The target is phosphomannose isomerase from Raoultella terrigena, possibly a single domain of it.

Target sequence: MPKAKAGGRSARACTSASFIETRRHWFSAPVTHHTHGGVNVLNLVEGAEAVVDSPSGAFAPFNVRYAETFIIPAAVGEYRISPSGQGIGQQLATIKAWVRG

Starting minibinder: EEEEEEEIEVNGNKVKVYVFKKTPDFRRIRKLFRKLQKKLEKEGIKSKSVIIVYPSDDGGKYKLYRIKYNNGGLDSEEEEIEEEEEEEEEEEED

Every structure and binding effect described here is predicted by computation, not measured.

Candidate 1 makes the binder edits F20L, K48L and S49D, and predicted affinity falls sharply. The complex cannot be modelled reliably. In the starting design, Lys48 and Ser49 form backbone hydrogen bonds with the target's Ala67 and Thr69, and Ser49 also bonds to its Glu68. An aspartate beside that glutamate may be repelled.

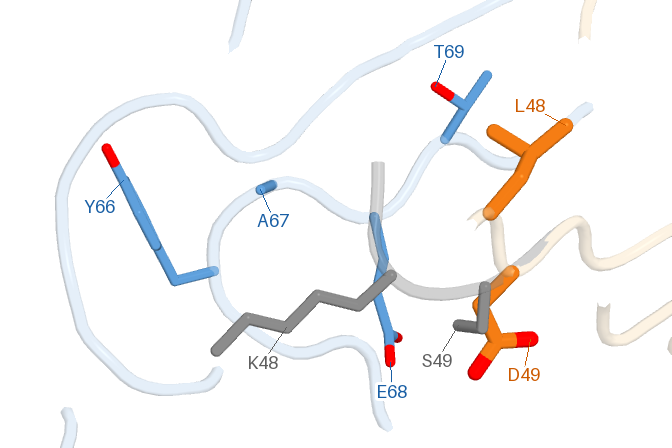
S49D and K48L near target Ala67, Glu68 and Thr69, with old side chains gray, new ones orange and target residues blue. The close-ups each come from a single predicted structure, whose polar contacts are dashed; some don't hold up in repeat predictions, and the text doesn't count them.

Candidate 2, with I29V, L32Y and K48V, is predicted to bind far worse and has no credible placement. Binder Leu32, on helix 2, had rested in a hydrophobic patch of target Ile20, Val39, Val41, Ala97, Trp98 and Val99. Tyrosine may be too bulky there, though the other edits could contribute.

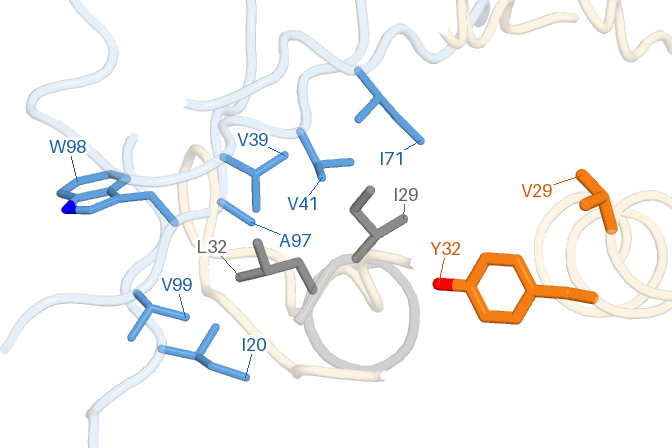
L32Y and I29V laid onto the earlier pose, by target Ile20, Val39, Val41, Ile71 and Trp98.

Candidate 3 pairs L36F with I51P and is inferior by the score. Binder Phe36 reaches more of the target than leucine did, but Pro51 gives up the backbone bonds to target Thr69 and Ile71 and the packing against Phe62 and Phe70. Proline has no amide hydrogen to donate, so it plausibly disrupts this strand pairing.

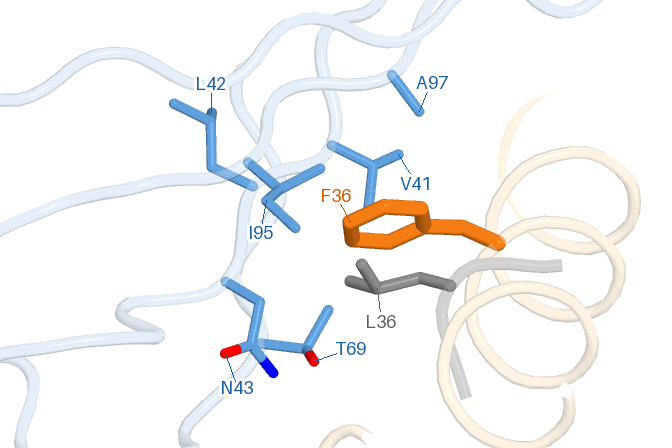
L36F among target Val41, Leu42, Asn43, Thr69, Ile95 and Ala97.

With K31R and L64I, candidate 4 is predicted to bind better and becomes the current lead. On helix 2, Arg31 lies against target Ile20, which lysine only grazed. On strand 4, Ile64 keeps leucine's contact with target Phe62. Closer packing may explain the gain, but neither edit is tested alone.

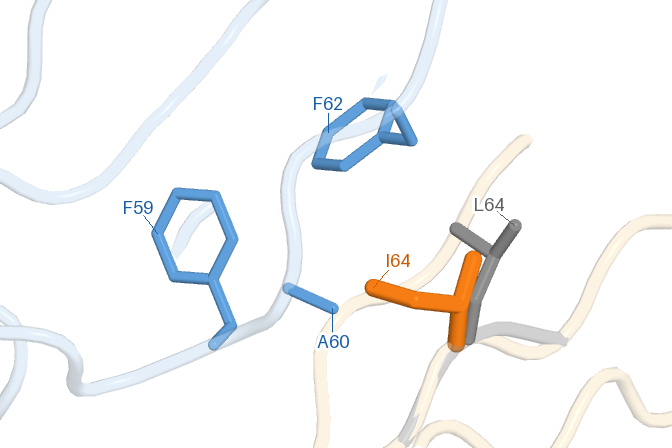
L64I beside target Phe59, Ala60 and Phe62.

Candidate 5 introduces D25E and E43F, a combination disfavored by the calculation. Binder Glu25 gains contacts with target Pro73 and Ala74. At the other end of helix 2, Phe43 touches target Arg24 and Ile95 but cannot replace glutamate's salt bridge to Arg24. Losing that charge pair is a likely cost, and the binder also moves.

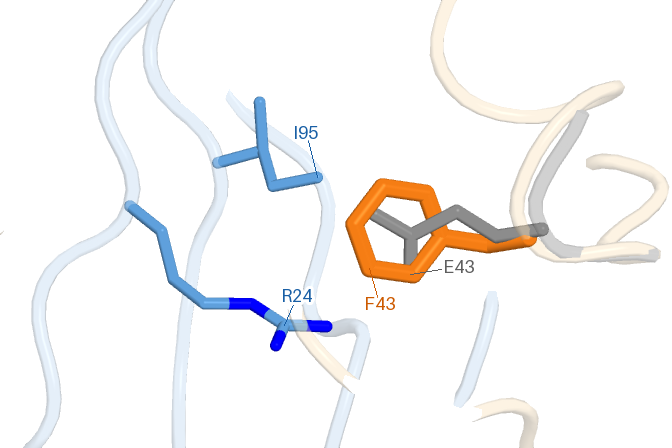
E43F next to target Arg24 and Ile95.

Candidate 6 combines R31M, L40Y and K48A and is predicted to be about neutral, so the current lead stays. Binder Tyr40 hydrogen-bonds to target Asn43 and reaches Tyr66 and Ala67. However, Met31 lets go of target Ile20 and Ala48 loses the backbone bond to Ala67. Gains and losses may cancel as the binder resettles.

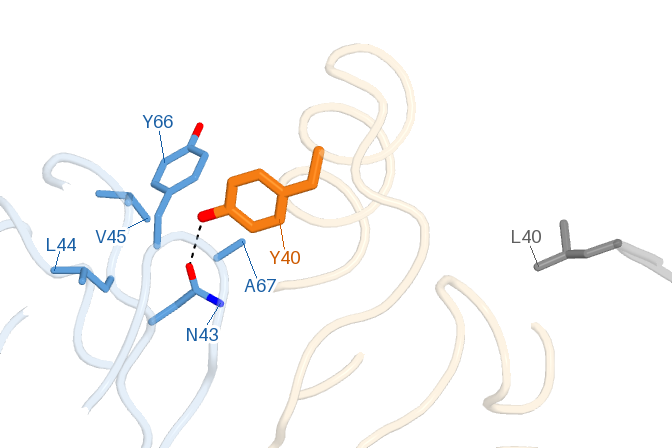
L40Y near target Asn43, Tyr66 and Ala67, with the old binder laid onto the new pose.

For candidate 7, L36F and V50I, predicted affinity drops steeply. Binder Phe36 again adds target Asn43, Thr69 and Ala97 to leucine's contacts, while Ile50 on strand 3 settles against Ile71. Binder Arg28 loses target Val39, but the contacts hardly explain so large a drop. The bigger side chains may crowd the interface.

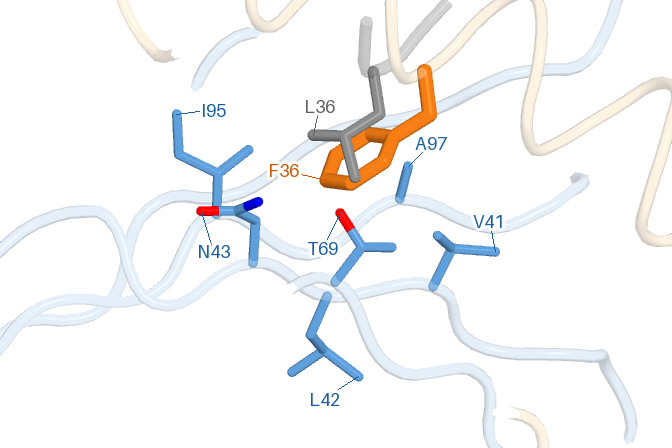
L36F facing target Val41, Leu42, Asn43, Thr69, Ile95 and Ala97.

Candidate 8 carries R28L and L32F and is strongly disfavored by the calculation, with no dependable model of the complex. Both binder positions had touched target Val39 and Val99. This second failure with a ring at position 32 suggests limited room, although the loss of Arg28 may also matter.

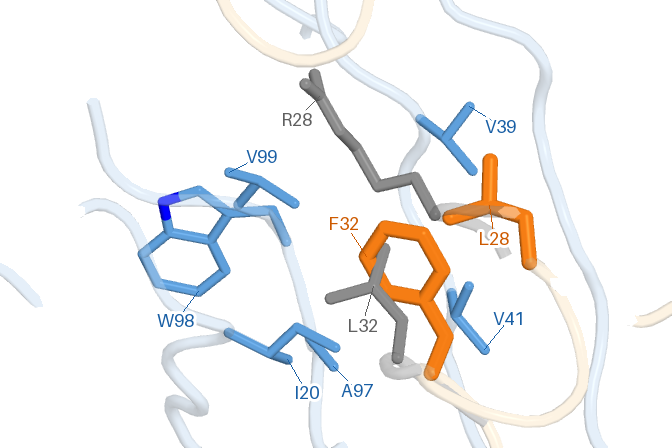
L32F and R28L by target Ile20, Val39, Val41, Ala97, Trp98 and Val99.

Candidate 9 brings R28E, S47I and K61Q. Predicted affinity rises, and all three pass into the current lead. In a shifted pose, the binder's loop residue Gln61 hydrogen-bonds to the backbone of target Gly57 and adds contact with Phe59. Glu28 keeps target Val39 and Val99 despite the charge reversal, while Ile47 gives up serine's bond to Thr69. The new loop contacts may outweigh that loss.

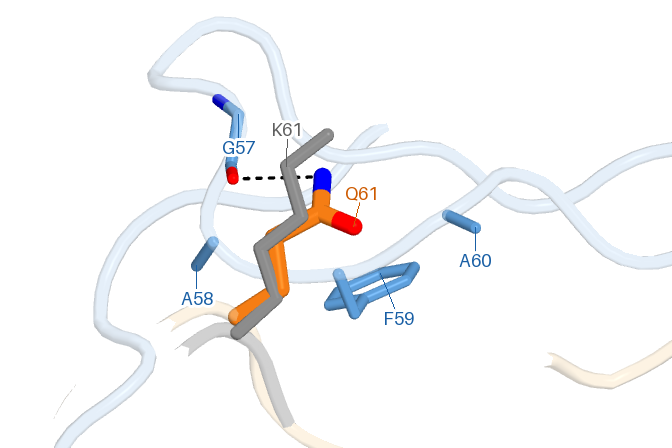
K61Q along target Gly57, Ala58, Phe59 and Ala60.

Candidate 10, with E28N, V53I and I64V, is predicted to bind worse. The shorter binder Asn28 loses target Val99 and only brushes Val39. Ile53 adds target Ile72 but loses its backbone bond to Ile71, and Val64 still meets Phe62. A looser helix or weaker strand pairing could be responsible.

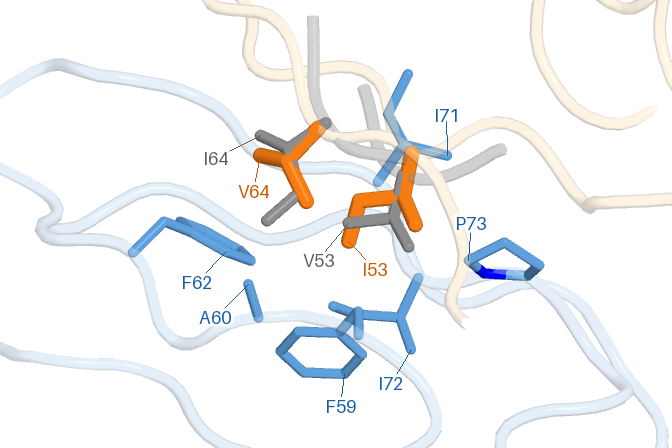
V53I and I64V near target Phe59, Phe62, Ile71, Ile72 and Pro73.

The edits in candidate 11 are L32V, K48R and S49A. The result is superior by the score and replaces the current lead. Binder Val32 keeps target Ile20, Val39, Val41 and Ala97 while releasing Trp98 and Val99. Arg48 and Ala49 preserve the backbone pairing. Elsewhere, binder Glu28 now bonds to the backbone of target Val39, Leu36 reaches Ala97 and Glu43 reaches Ile95. The smaller valine may let the helix seat more closely, though its effect is not isolated.

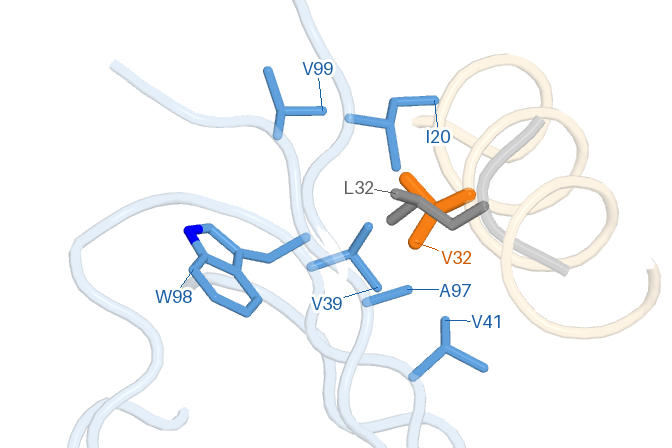
L32V in the patch of target Ile20, Val39, Val41, Ala97, Trp98 and Val99.

Candidate 12 makes E4V, K21G and V50I, which together are predicted to be deleterious. Binder positions 4 and 21 have no lasting target contact, and Ile50, like valine, only skims target Thr69 and Ile71. Binder Leu36 loses target Ala97 and Tyr62 loses Phe59. The cause may be indirect, such as glycine loosening helix 1.

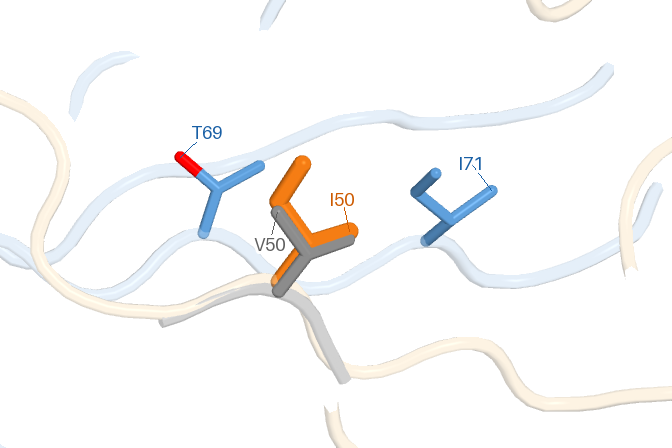
V50I beside target Thr69 and Ile71.

Candidate 13 changes neighboring loop residues with Q61E and Y62L, and predicted affinity plunges. Binder Glu61 disengages from target Gly57 and Phe59. Leu62 keeps Ala58 and Phe59 but loses tyrosine's backbone bond to Ala58 and its reach to Pro73 and Val76. The whole binder moves, suggesting that this loop is an anchor.

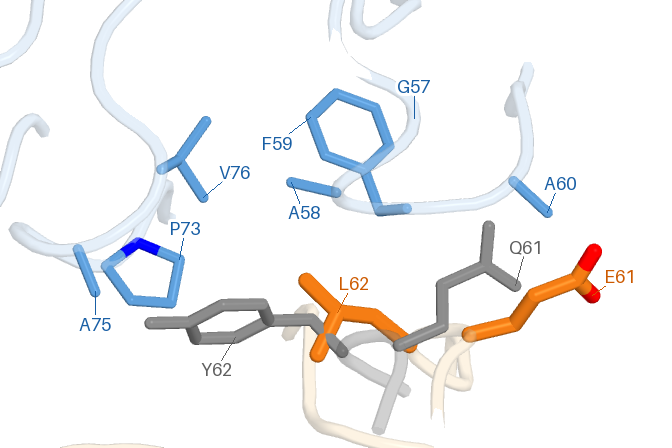
Y62L and Q61E near target Gly57, Ala58, Phe59, Pro73 and Val76.

Candidate 14 makes helix 2 more hydrophobic with E28I, R31M and K35L, and is inferior by the score. Binder Ile28 loses the hydrogen bond to target Val39, Met31 loses the one Arg31 makes to Ser18, and Leu35 exchanges Thr22 for Ala17. This edge of the patch seems to suit long side chains that offer both a carbon stem and a polar tip.

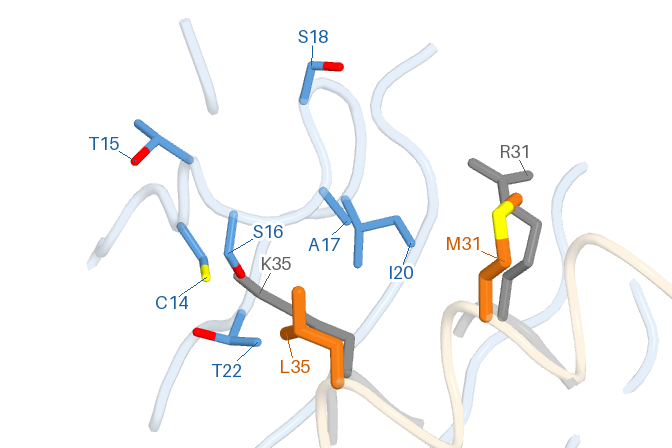
K35L and R31M by target Ala17, Ser18, Ile20 and Thr22.

Candidate 15, carrying K35A, R48K and Q61E, is predicted to bind worse. Binder Ala35 keeps target Ile20 but no longer reaches Thr22, and Lys48 behaves like arginine. Glu61 stays against target Phe59, bonding to the backbone of Ala60 instead of Gly57. Either the shortened side chain or the altered loop bond could account for the decline.

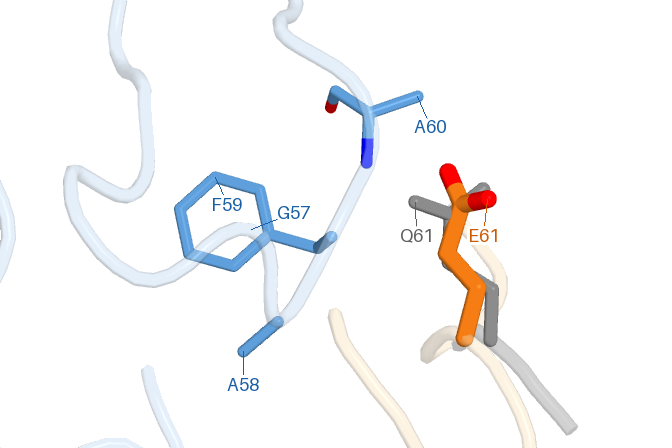
Q61E beside target Gly57, Phe59 and Ala60.

Candidate 16 combines E28M, L36Y and I51M and is heavily disfavored by the calculation. Binder Tyr36 adds hydrogen bonds to the backbone of target Asn43 and Ile95, and Met51 retains isoleucine's contacts. But Met28 loses the bond to target Val39, binder Ile29 loses Val39, and Val32 loses Ile20. A ring at position 36 may prop the helix away from the target.

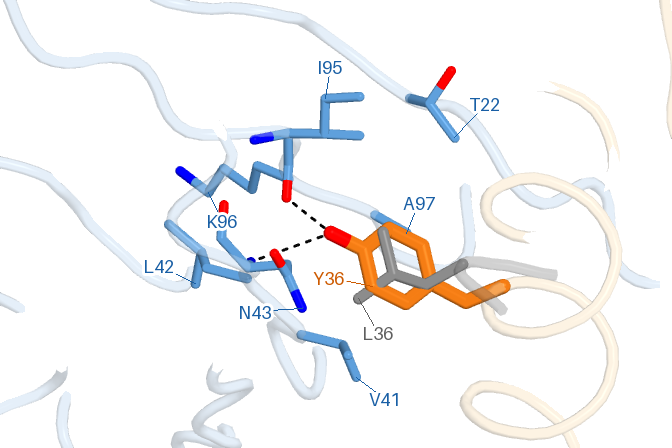
L36Y among target Val41, Leu42, Asn43, Ile95 and Ala97.

With Y62L and D75G, candidate 17 is predicted to bind much worse, and its position on the target is unresolved. Binder Asp75 had no persistent target contact, so suspicion falls again on the loss of Tyr62, although glycine could also disturb the fold.

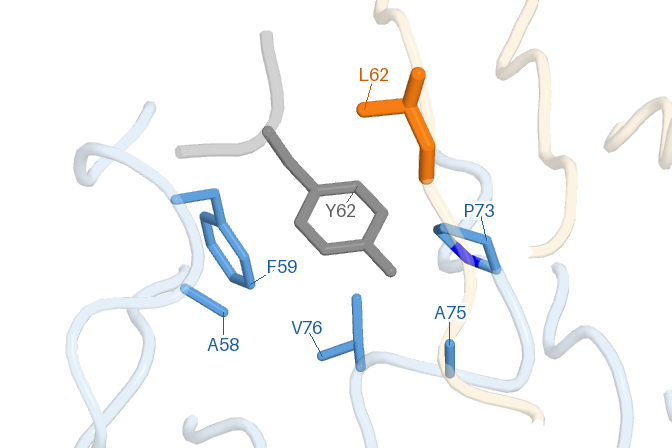
Y62L laid onto the earlier pose, near target Ala58, Phe59, Pro73 and Val76.

Candidate 18 introduces V32Y, E43D and Q61N and is far inferior by the score. The binder is displaced: Tyr32 leaves the hydrophobic patch, Asp43 makes no salt bridge to target Arg24, and Asn61 touches Ala58 instead of Gly57 and Phe59. An oversized ring and shortened polar side chains may all contribute.

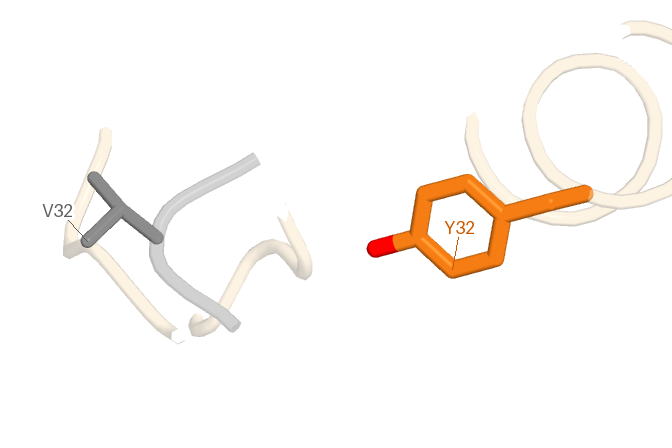
V32Y with the old binder laid onto the new pose, where no target residue is close enough to be drawn.

Candidate 19 pairs Y62I with I64V, and predicted affinity falls drastically, leaving no trustworthy complex. Binder Tyr62 had spanned target Phe59, Pro73 and Val76, while Ile64 touched Phe59 and Phe62. Shrinking both probably leaves this surface poorly covered.

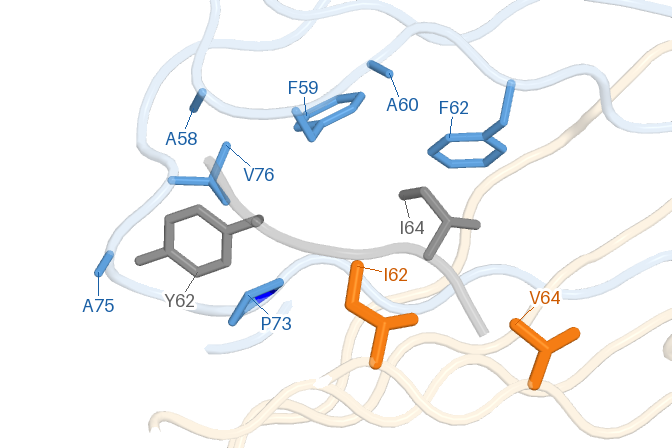
Y62I and I64V laid onto the earlier pose, near target Phe59, Phe62, Pro73 and Val76.

Candidate 11 is the best design overall. It carries R28E, K31R, L32V, S47I, K48R, S49A, K61Q and L64I, has a confidently modelled interface, and is predicted to bind far better than the start.

Final sequence: EEEEEEEIEVNGNKVKVYVFKKTPDFREIRRVFRKLQKKLEKEGIKIRAVIIVYPSDDGGQYKIYRIKYNNGGLDSEEEEIEEEEEEEEEEEED

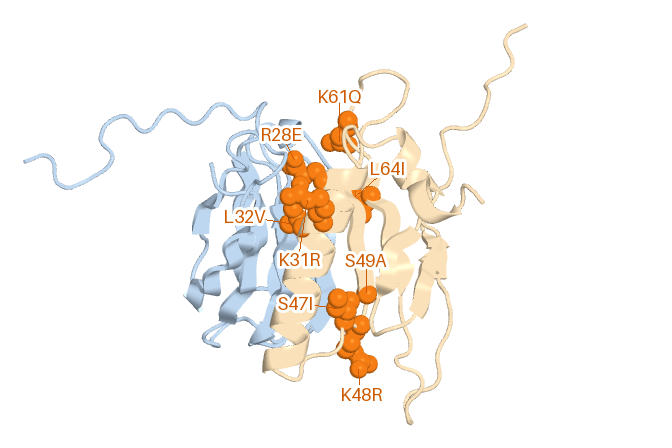
The final complex, with the target pale blue, the binder pale orange and side chains that differ from the start as orange spheres.

The predictions favor a binder that holds this target with a helix, a paired strand and a loop, though all the evidence comes from grouped edits. On the helix, they favor modest aliphatic side chains, Val32 and Leu36, against target Ile20, Val39, Val41, Ile95 and Ala97. Every candidate with an aromatic ring at either position scores worse, even when it gains contacts. Around this core, long charged residues do well: binder Glu28 bonds to target Val39, Arg31 to Ser18 and Glu43 to Arg24, while Lys35 covers Ile20 and Thr22. Candidates that shorten these or make them hydrophobic bring no predicted gain.

Along the strand, the calculation favors intact backbone bonds from binder Arg48, Ala49, Ile51 and Val53 to target Ala67, Thr69 and Ile71, with Ile51 and Val53 covering the nearby phenylalanines. Proline at 51, aspartate at 49 and isoleucine at 50 or 53 appear only in disfavored designs. In the loop and the strand after it, the preferred set is Gln61 bonding to target Gly57, an aromatic Tyr62 spanning Phe59, Pro73 and Val76, and Ile64 against Phe62. Replacing that tyrosine with leucine or isoleucine always accompanies a large predicted loss.